# Questions about a nanobody on a helix-turn-helix protein

A histidine sits at the heart of this site, on a target helix, with a phenylalanine on one side and a glutamate on the other. It can stack against aromatic rings and also hydrogen-bond, so a binder can approach it in more than one way.

The target is a helix-turn-helix domain-containing protein from Enterobacterales, and the binder is a nanobody. Structures and binding effects here are all computed, and no experiment has tested them. Residues are numbered sequentially along each chain.

Target: MNREMMTLPEVARYIGVAPATLVRVLCNRGSLDGVPLPEAVDKAPPGRRHWLFHEVRQFRHALERARHQV

Starting nanobody: QVQLVESGGGLVQPGGSLRLSCVASGFTVRSWSMNWFRQAPGKEREFVAGVGRYDGETYYADSVKGRFTVSRDDAKNTVYLQMNSLKPEDTGVYYCKRGGFVGVGSLWGQGTQVTVSS

Modelled complex:
């Protein structure tokens, strides 16, 4: 696990959602459960965009905290 | 207005060291993911090292682990990249980047040239 970059399907798998869920987040407000998605490194179409793993890791931690506030 | 200014680049022999600085203004580096990227001639910009917001956890590309150290000085609002055991393949323009969110966007510095050559 020395990957520095993640594609949209990899991000979805890592945070535990379907890829279609992330596509909807990107198309709407850029937030999931009130937590903003980190900006991708590039401006490619969603299917070819890349995110930094460590930013996605922090995003997942924030999602877990938000889900436990209920 | 927000700004990132890199410095510390230069020409160095293989095996040498350099320390890059990225001074931020208009925002607090502690509150953001701060990263170093580099771009060699004819190649795409690649991630080098980063420091996570608040917790200060550090992250490295495999090609630089054990040789480079990223750090953050919250009091000086500055991010550093200590580069040791430099190799010719480390040559490129090094950019400081503030990580963004959808709707806020990322911020890039102008870059500083690092050249490792005999």

The histidine is H54, between F53 and E55. In the starting model, the binder's N35 hydrogen-bonds to H54 and E55, while its F47 and Y59 pack against H54. Nearby, the binder's F37 rests on the target's V41 and L52. Farther along, CDR3 residues G100, F101 and V102 meet the target loop running from P36 to E39.

## G99S

Real talk: is G99S bad news for binding?

Prediction: Yes, binding suffers. G99, in the binder's CDR3, only grazes the target's E55, while S99 hydrogen-bonds to it. S106 also gains hydrogen bonds to E39. These contacts look favorable, so they don't explain the loss. The best design so far keeps G99.

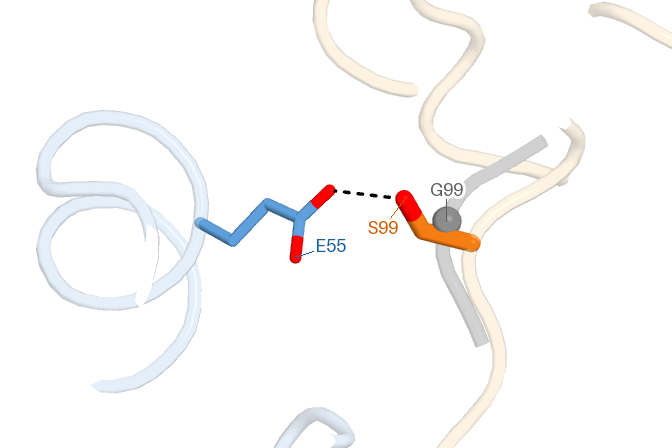
G99S beside the target's E55, with the old side chain gray, the new one orange and the target blue. Each close-up shows one of several predicted models, with close polar atoms joined by dashes; the description keeps to bonds found in a majority of the models.

## S106L

Could S106L boost the binder's affinity for the target?

Prediction: No, binding likely stays level. In CDR3, S106 lightly touches the target's E39 and A40; L106 packs against E39 and K43. Elsewhere, N35 and K97 gain packing, but R53 and D62 lose backbone hydrogen bonds to Q58 and E4. Perhaps the gains and losses offset each other. S106 stays.

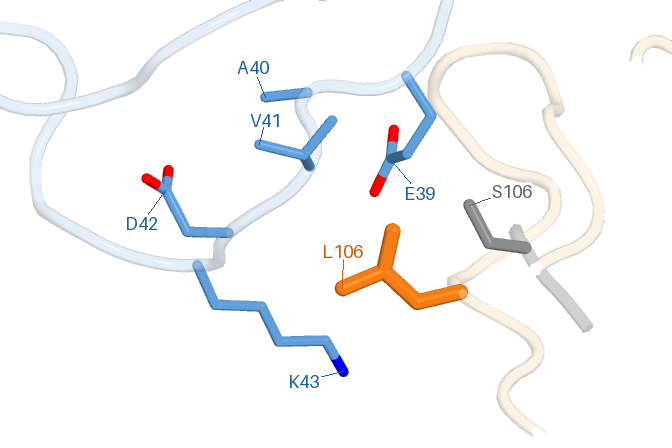
S106L near the target's E39, A40 and K43.

## G52S/D55E/Y59E/V102N

So if I introduce G52S/D55E/Y59E/V102N, does binding go down?

Prediction: Yes, it drops. In CDR2, S52 packs on the target's Q58, but E55 of the binder loses the hydrogen bond that D55 makes there. E59 still packs on H54 and adds a salt bridge with R57. In CDR3, N102 gives up V102's packing on G30 and L37 and its backbone pairing with L37, settling on P36 instead. Those losses may outweigh the new salt bridge, but the mutations come together, so no single one can be blamed. None is kept.

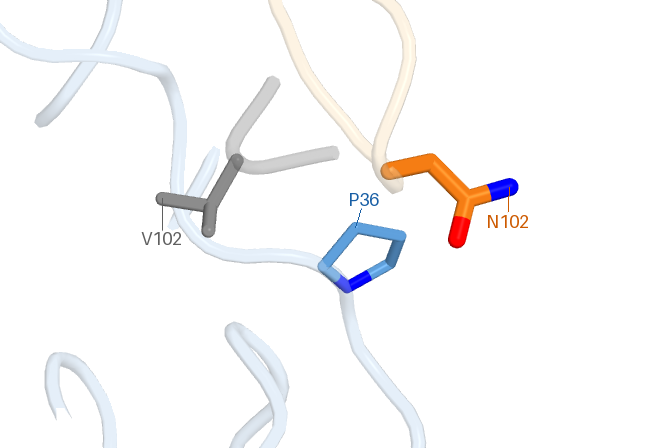
V102N near the target's P36, with the old binder laid onto the new pose.

## Y59R

Real talk: is Y59R bad news for binding?

Prediction: Yes, binding suffers. The binder's Y59, in CDR2, packs on the target's H54. R59 reaches both F53 and H54, yet the mutant still ranks lower. One plausible reason is that arginine has no aromatic ring to offer these ringed neighbors. Y59 stays.

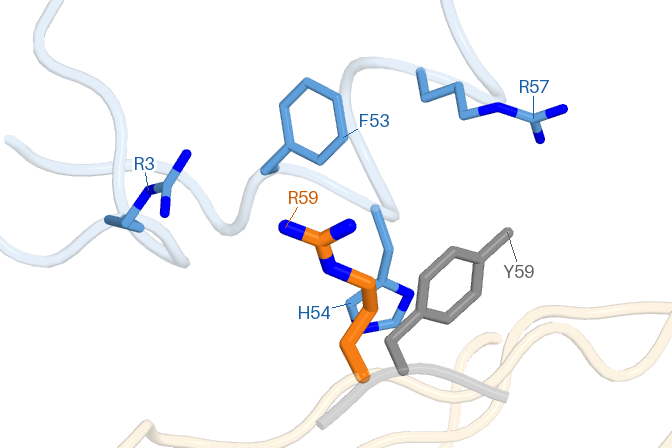
Y59R near the target's F53, H54 and R57.

## S106N

Could S106N boost the binder's affinity for the target?

Prediction: Yes, it likely boosts binding. Where S106 makes only light contact, N106 packs on the target's E39, and its side chain hydrogen-bonds to the backbone of A40. The binder's K97 also forms a salt bridge with E55, though R53 loses its backbone hydrogen bond to Q58. Asparagine's longer polar side chain probably helps it reach A40. N106 carries forward into the best design so far.

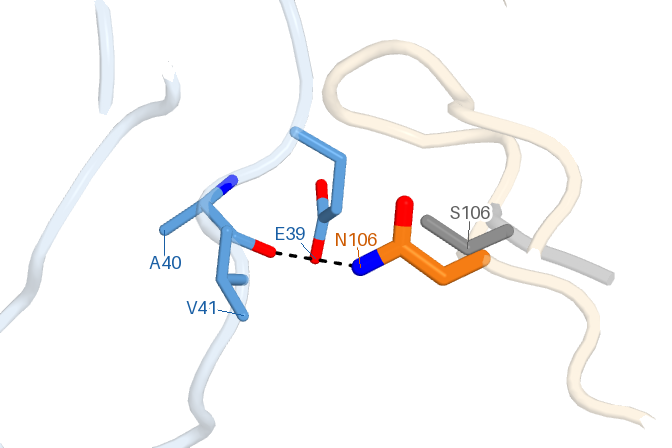
S106N near the target's E39, A40 and V41.

## R53L/G100T/F101D/G105A

So if I introduce R53L/G100T/F101D/G105A, does binding go down?

Prediction: Yes, it drops a long way. Before the change, G100 pairs backbone to backbone with the target's E39, F101 packs on P36 and L37, and R53 and G105 make slight contact. The mutant yields no reliable model of the complex, so its new contacts can't be read. Trading F101's greasy ring for a charged aspartate may well hurt beside P36 and L37, but the mutations aren't separated. All four are dropped.

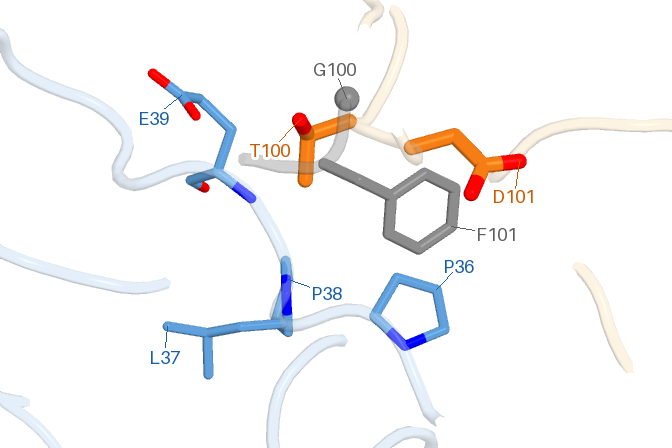
F101D and G100T near the target's P36, L37 and E39, with the mutant laid onto the earlier design's pose.

## N106V

Real talk: is N106V bad news for binding?

Prediction: Yes, binding suffers. V106 still packs on the target's E39, but the side-chain hydrogen bond to A40's backbone disappears, as does the salt bridge between the binder's K97 and E55. Valine's nonpolar side chain can't replace the hydrogen bond, which probably contributes to the loss. N106 stays.

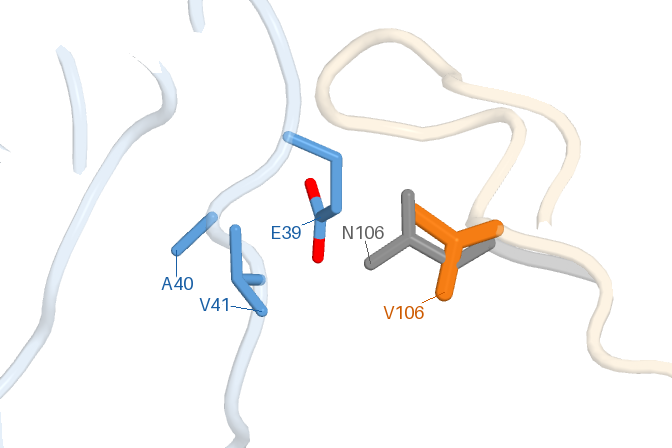
N106V near the target's E39, A40 and V41.

## E57L

Could E57L boost the binder's affinity for the target?

Prediction: No, binding likely stays level. In CDR2, E57 forms a salt bridge with the target's R57, and L57 merely brushes that residue. Meanwhile, R53 regains its backbone hydrogen bond to Q58, and the binder's D62 no longer sits close to the like-charged E4. These changes may compensate for the lost salt bridge. E57 stays.

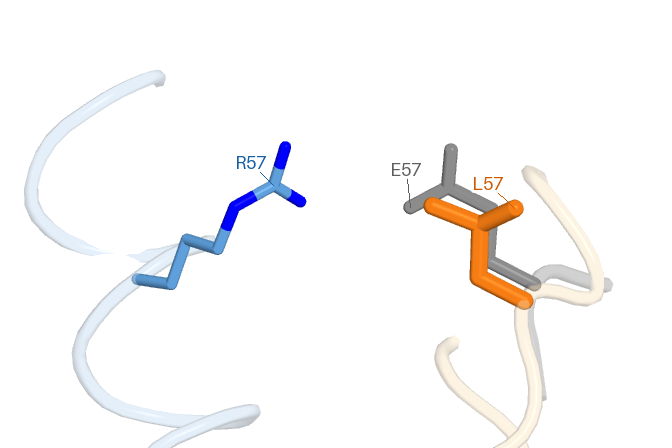
E57L beside the target's R57.

## G100D

So if I introduce G100D, does binding go down?

Prediction: No, it holds steady. D100 keeps the backbone pairing with the target's E39 that G100 makes in CDR3. Around it, Y54 and V102 gain packing on Q58 and E39, while S33's packing and K97's salt bridge on E55 vanish, along with N106's bond to A40. The preserved backbone pairing may help explain the tolerance. G100 stays.

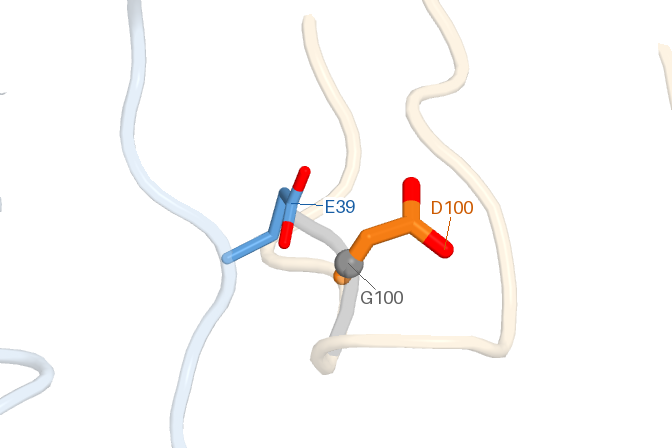
G100D beside the target's E39.

## V102G

Real talk: is V102G bad news for binding?

Prediction: No, it's neutral news. The binder's V102 packs on the target's G30 and L37 and pairs with L37 through its backbone. G102 loses the packing but keeps the pairing. This suggests that valine's side chain adds little here. V102 stays.

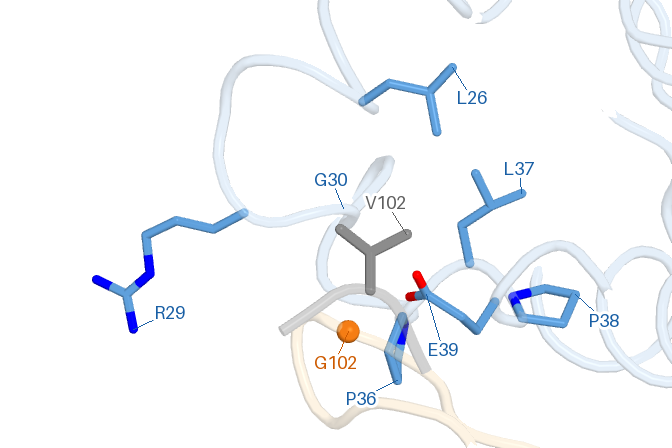
V102G near the target's G30, P36 and L37.

## G50D

Could G50D boost the binder's affinity for the target?

Prediction: No, it likely reduces binding. G50, in CDR2, scarcely meets the target's H54; D50 packs and hydrogen-bonds there. However, N35 loses its hydrogen bond to H54, F47 its packing on H54, and F37 its packing on L52. D50 also lies close to E55, and repulsion between the two negative charges is a likely cost. G50 stays.

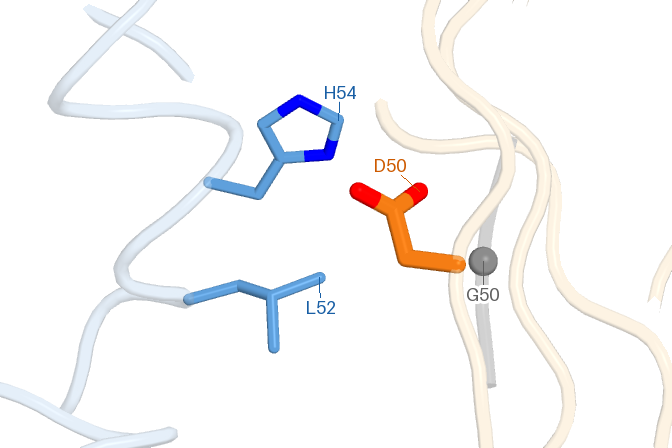
G50D near the target's L52 and H54.

## K97F

So if I introduce K97F, does binding go down?

Prediction: No, it goes up. In CDR3, K97 forms a salt bridge with the target's E55. F97 gives that up and packs on V41 and L52 instead, while N35 loses its hydrogen bond to E55. A large nonpolar ring probably suits these nonpolar neighbors better than a charged lysine does. F97 joins N106 in the best design so far.

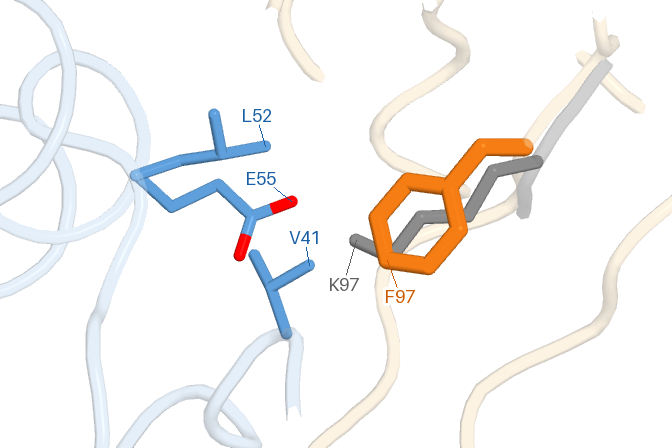
K97F near the target's V41, L52 and E55.

## G52S/Y54M/Y59W/G105S

Real talk: is G52S/Y54M/Y59W/G105S bad news for binding?

Prediction: No, good news: binding rises. In CDR2, W59 extends Y59's packing on the target's H54 to F53 and R57, and S52 hydrogen-bonds to H54. M54 and S105 have no steady contact with the target, like the residues they replace. There are losses too: F47's packing on H54, D55's hydrogen bond to Q58 and N106's packing on E39. Tryptophan's larger aromatic surface may contribute, but the gain belongs to the group. All four mutations carry forward.

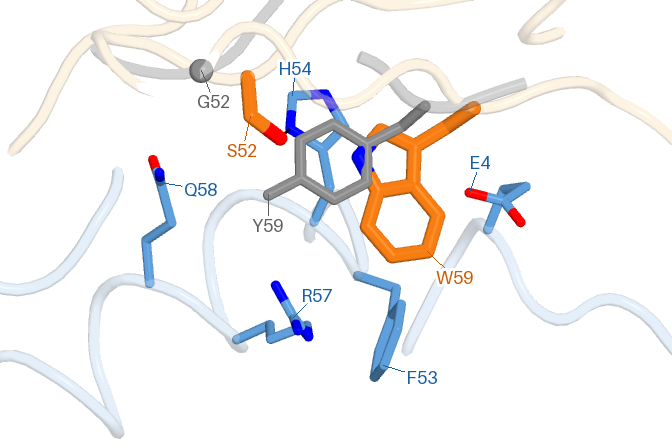
Y59W and G52S near the target's F53, H54, R57 and Q58.

## E57D

Could E57D boost the binder's affinity for the target?

Prediction: No, binding likely stays level. D57 preserves E57's salt bridge with the target's R57, and the binder's D55 regains its hydrogen bond to Q58. Keeping the negative charge probably explains why so little changes. E57 stays.

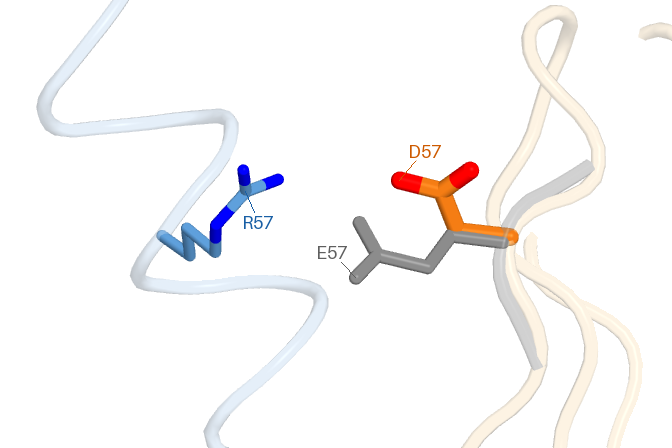
E57D beside the target's R57.

## V102K

So if I introduce V102K, does binding go down?

Prediction: No, it holds steady. V102 packs on the target's R29, G30 and L37 and pairs with L37's backbone; K102 abandons all of that for packing on P36. N106 gains packing on E39 and a side-chain hydrogen bond to V41's backbone, which may make up the difference. V102 stays.

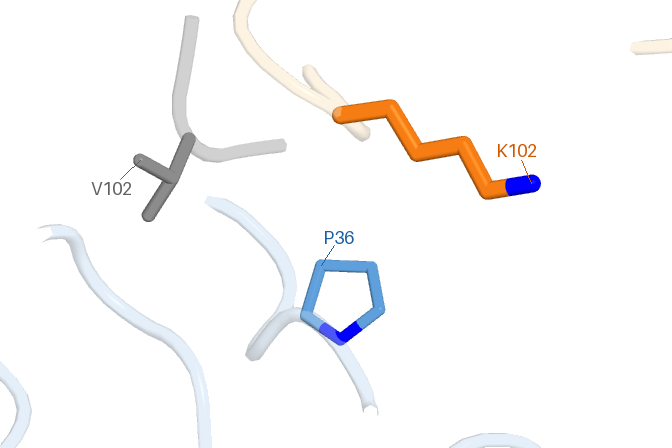
V102K near the target's P36, with the old binder laid onto the new pose.

## W59Y/G99S/F101L/N106G

Real talk: is W59Y/G99S/F101L/N106G bad news for binding?

Prediction: Yes, binding suffers badly. Y59 keeps H54 and hydrogen-bonds to the target's R57, but loses W59's packing on F53. L101 shifts from P36 to P38, and G106 loses N106's hydrogen bond to A40's backbone. S99 does bond to E55. Less aromatic surface and a missing polar side chain may both matter, though the mutations can't be judged separately. None is kept.

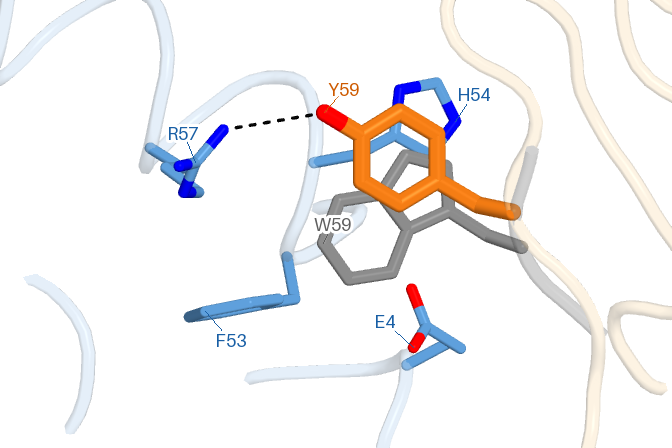
W59Y near the target's F53, H54 and R57.

## R53F

Could R53F boost the binder's affinity for the target?

Prediction: No, it likely reduces binding. In CDR2, F53 of the binder keeps R53's backbone hydrogen bond to the target's Q58 and adds packing there. S33 switches its hydrogen bond from E55 to Q58, while N35 and M54 gain bonds to E55 and Q58. The contacts don't account for the decline. R53 stays.

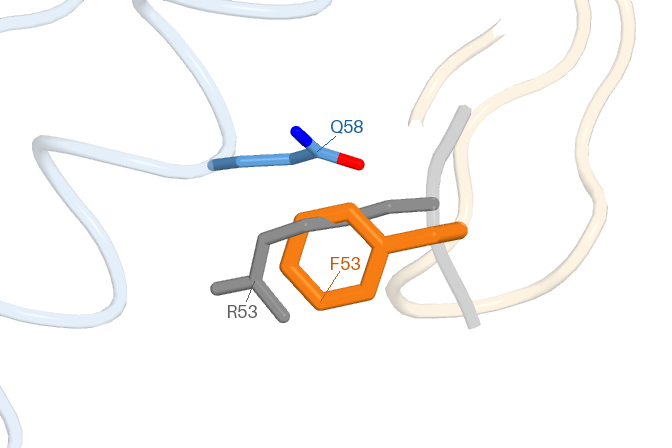
R53F beside the target's Q58.

## G50W

So if I introduce G50W, does binding go down?

Prediction: Yes, it drops sharply. G50 makes only slight contact with the target's H54, and the mutant gives no trustworthy model from which to read W50's contacts. Tryptophan's bulk probably doesn't fit where glycine sits. G50 stays.

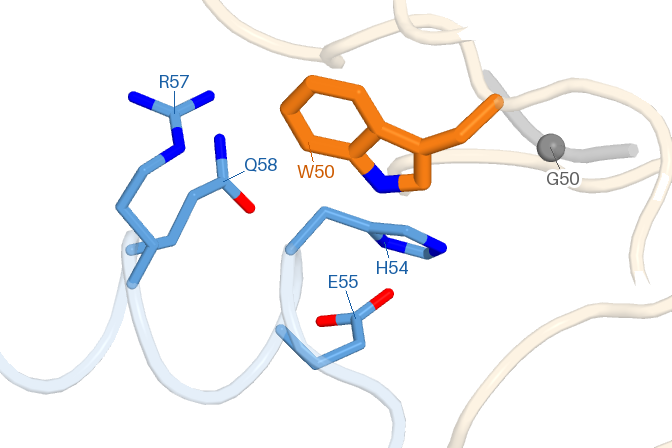
G50W near the target's H54, E55, R57 and Q58.

## The overall best

Which design comes out on top? It is the one carrying G52S/Y54M/Y59W/K97F/G105S/S106N, predicted to bind far better than the starting nanobody.

Final nanobody: QVQLVESGGGLVQPGGSLRLSCVASGFTVRSWSMNWFRQAPGKEREFVAGVSRMDGETWYADSVKGRFTVSRDDAKNTVYLQMNSLKPEDTGVYYCFRGGFVGVSNLWGQGTQVTVSS

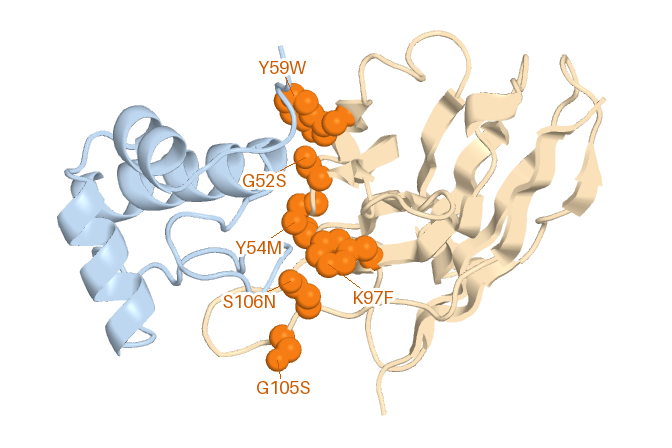
The whole final complex, with the target pale blue, the binder pale orange and the side chains that differ from the start shown as orange spheres.

## What does this target want from a binder?

The predictions favor nonpolar rings over the target's V41 and L52. F97 is the clearest case, improving binding on its own, and F37 packs there too. Around F53 and H54, they favor an aromatic residue at position 59. Arginine alone does worse there; tryptophan looks promising, but it arrives with other mutations.

At position 106, they favor asparagine, whose side chain can bond to A40's backbone. Serine and valine do worse, and leucine merely matches serine. F101 packs on P36 in the final model, and both groups of mutations that replace it fare far worse, though neither isolates its role.

Some positions are forgiving. Position 57 tolerates leucine or aspartate despite its salt bridge with R57, and position 102 tolerates glycine or lysine. G100D is also neutral.

What should a designer avoid? The predictions disfavor replacing G50 with either a charged aspartate or a bulky tryptophan, and they disfavor G99S and R53F despite apparently good contacts. An added hydrogen bond or extra packing is therefore no guarantee of better predicted binding.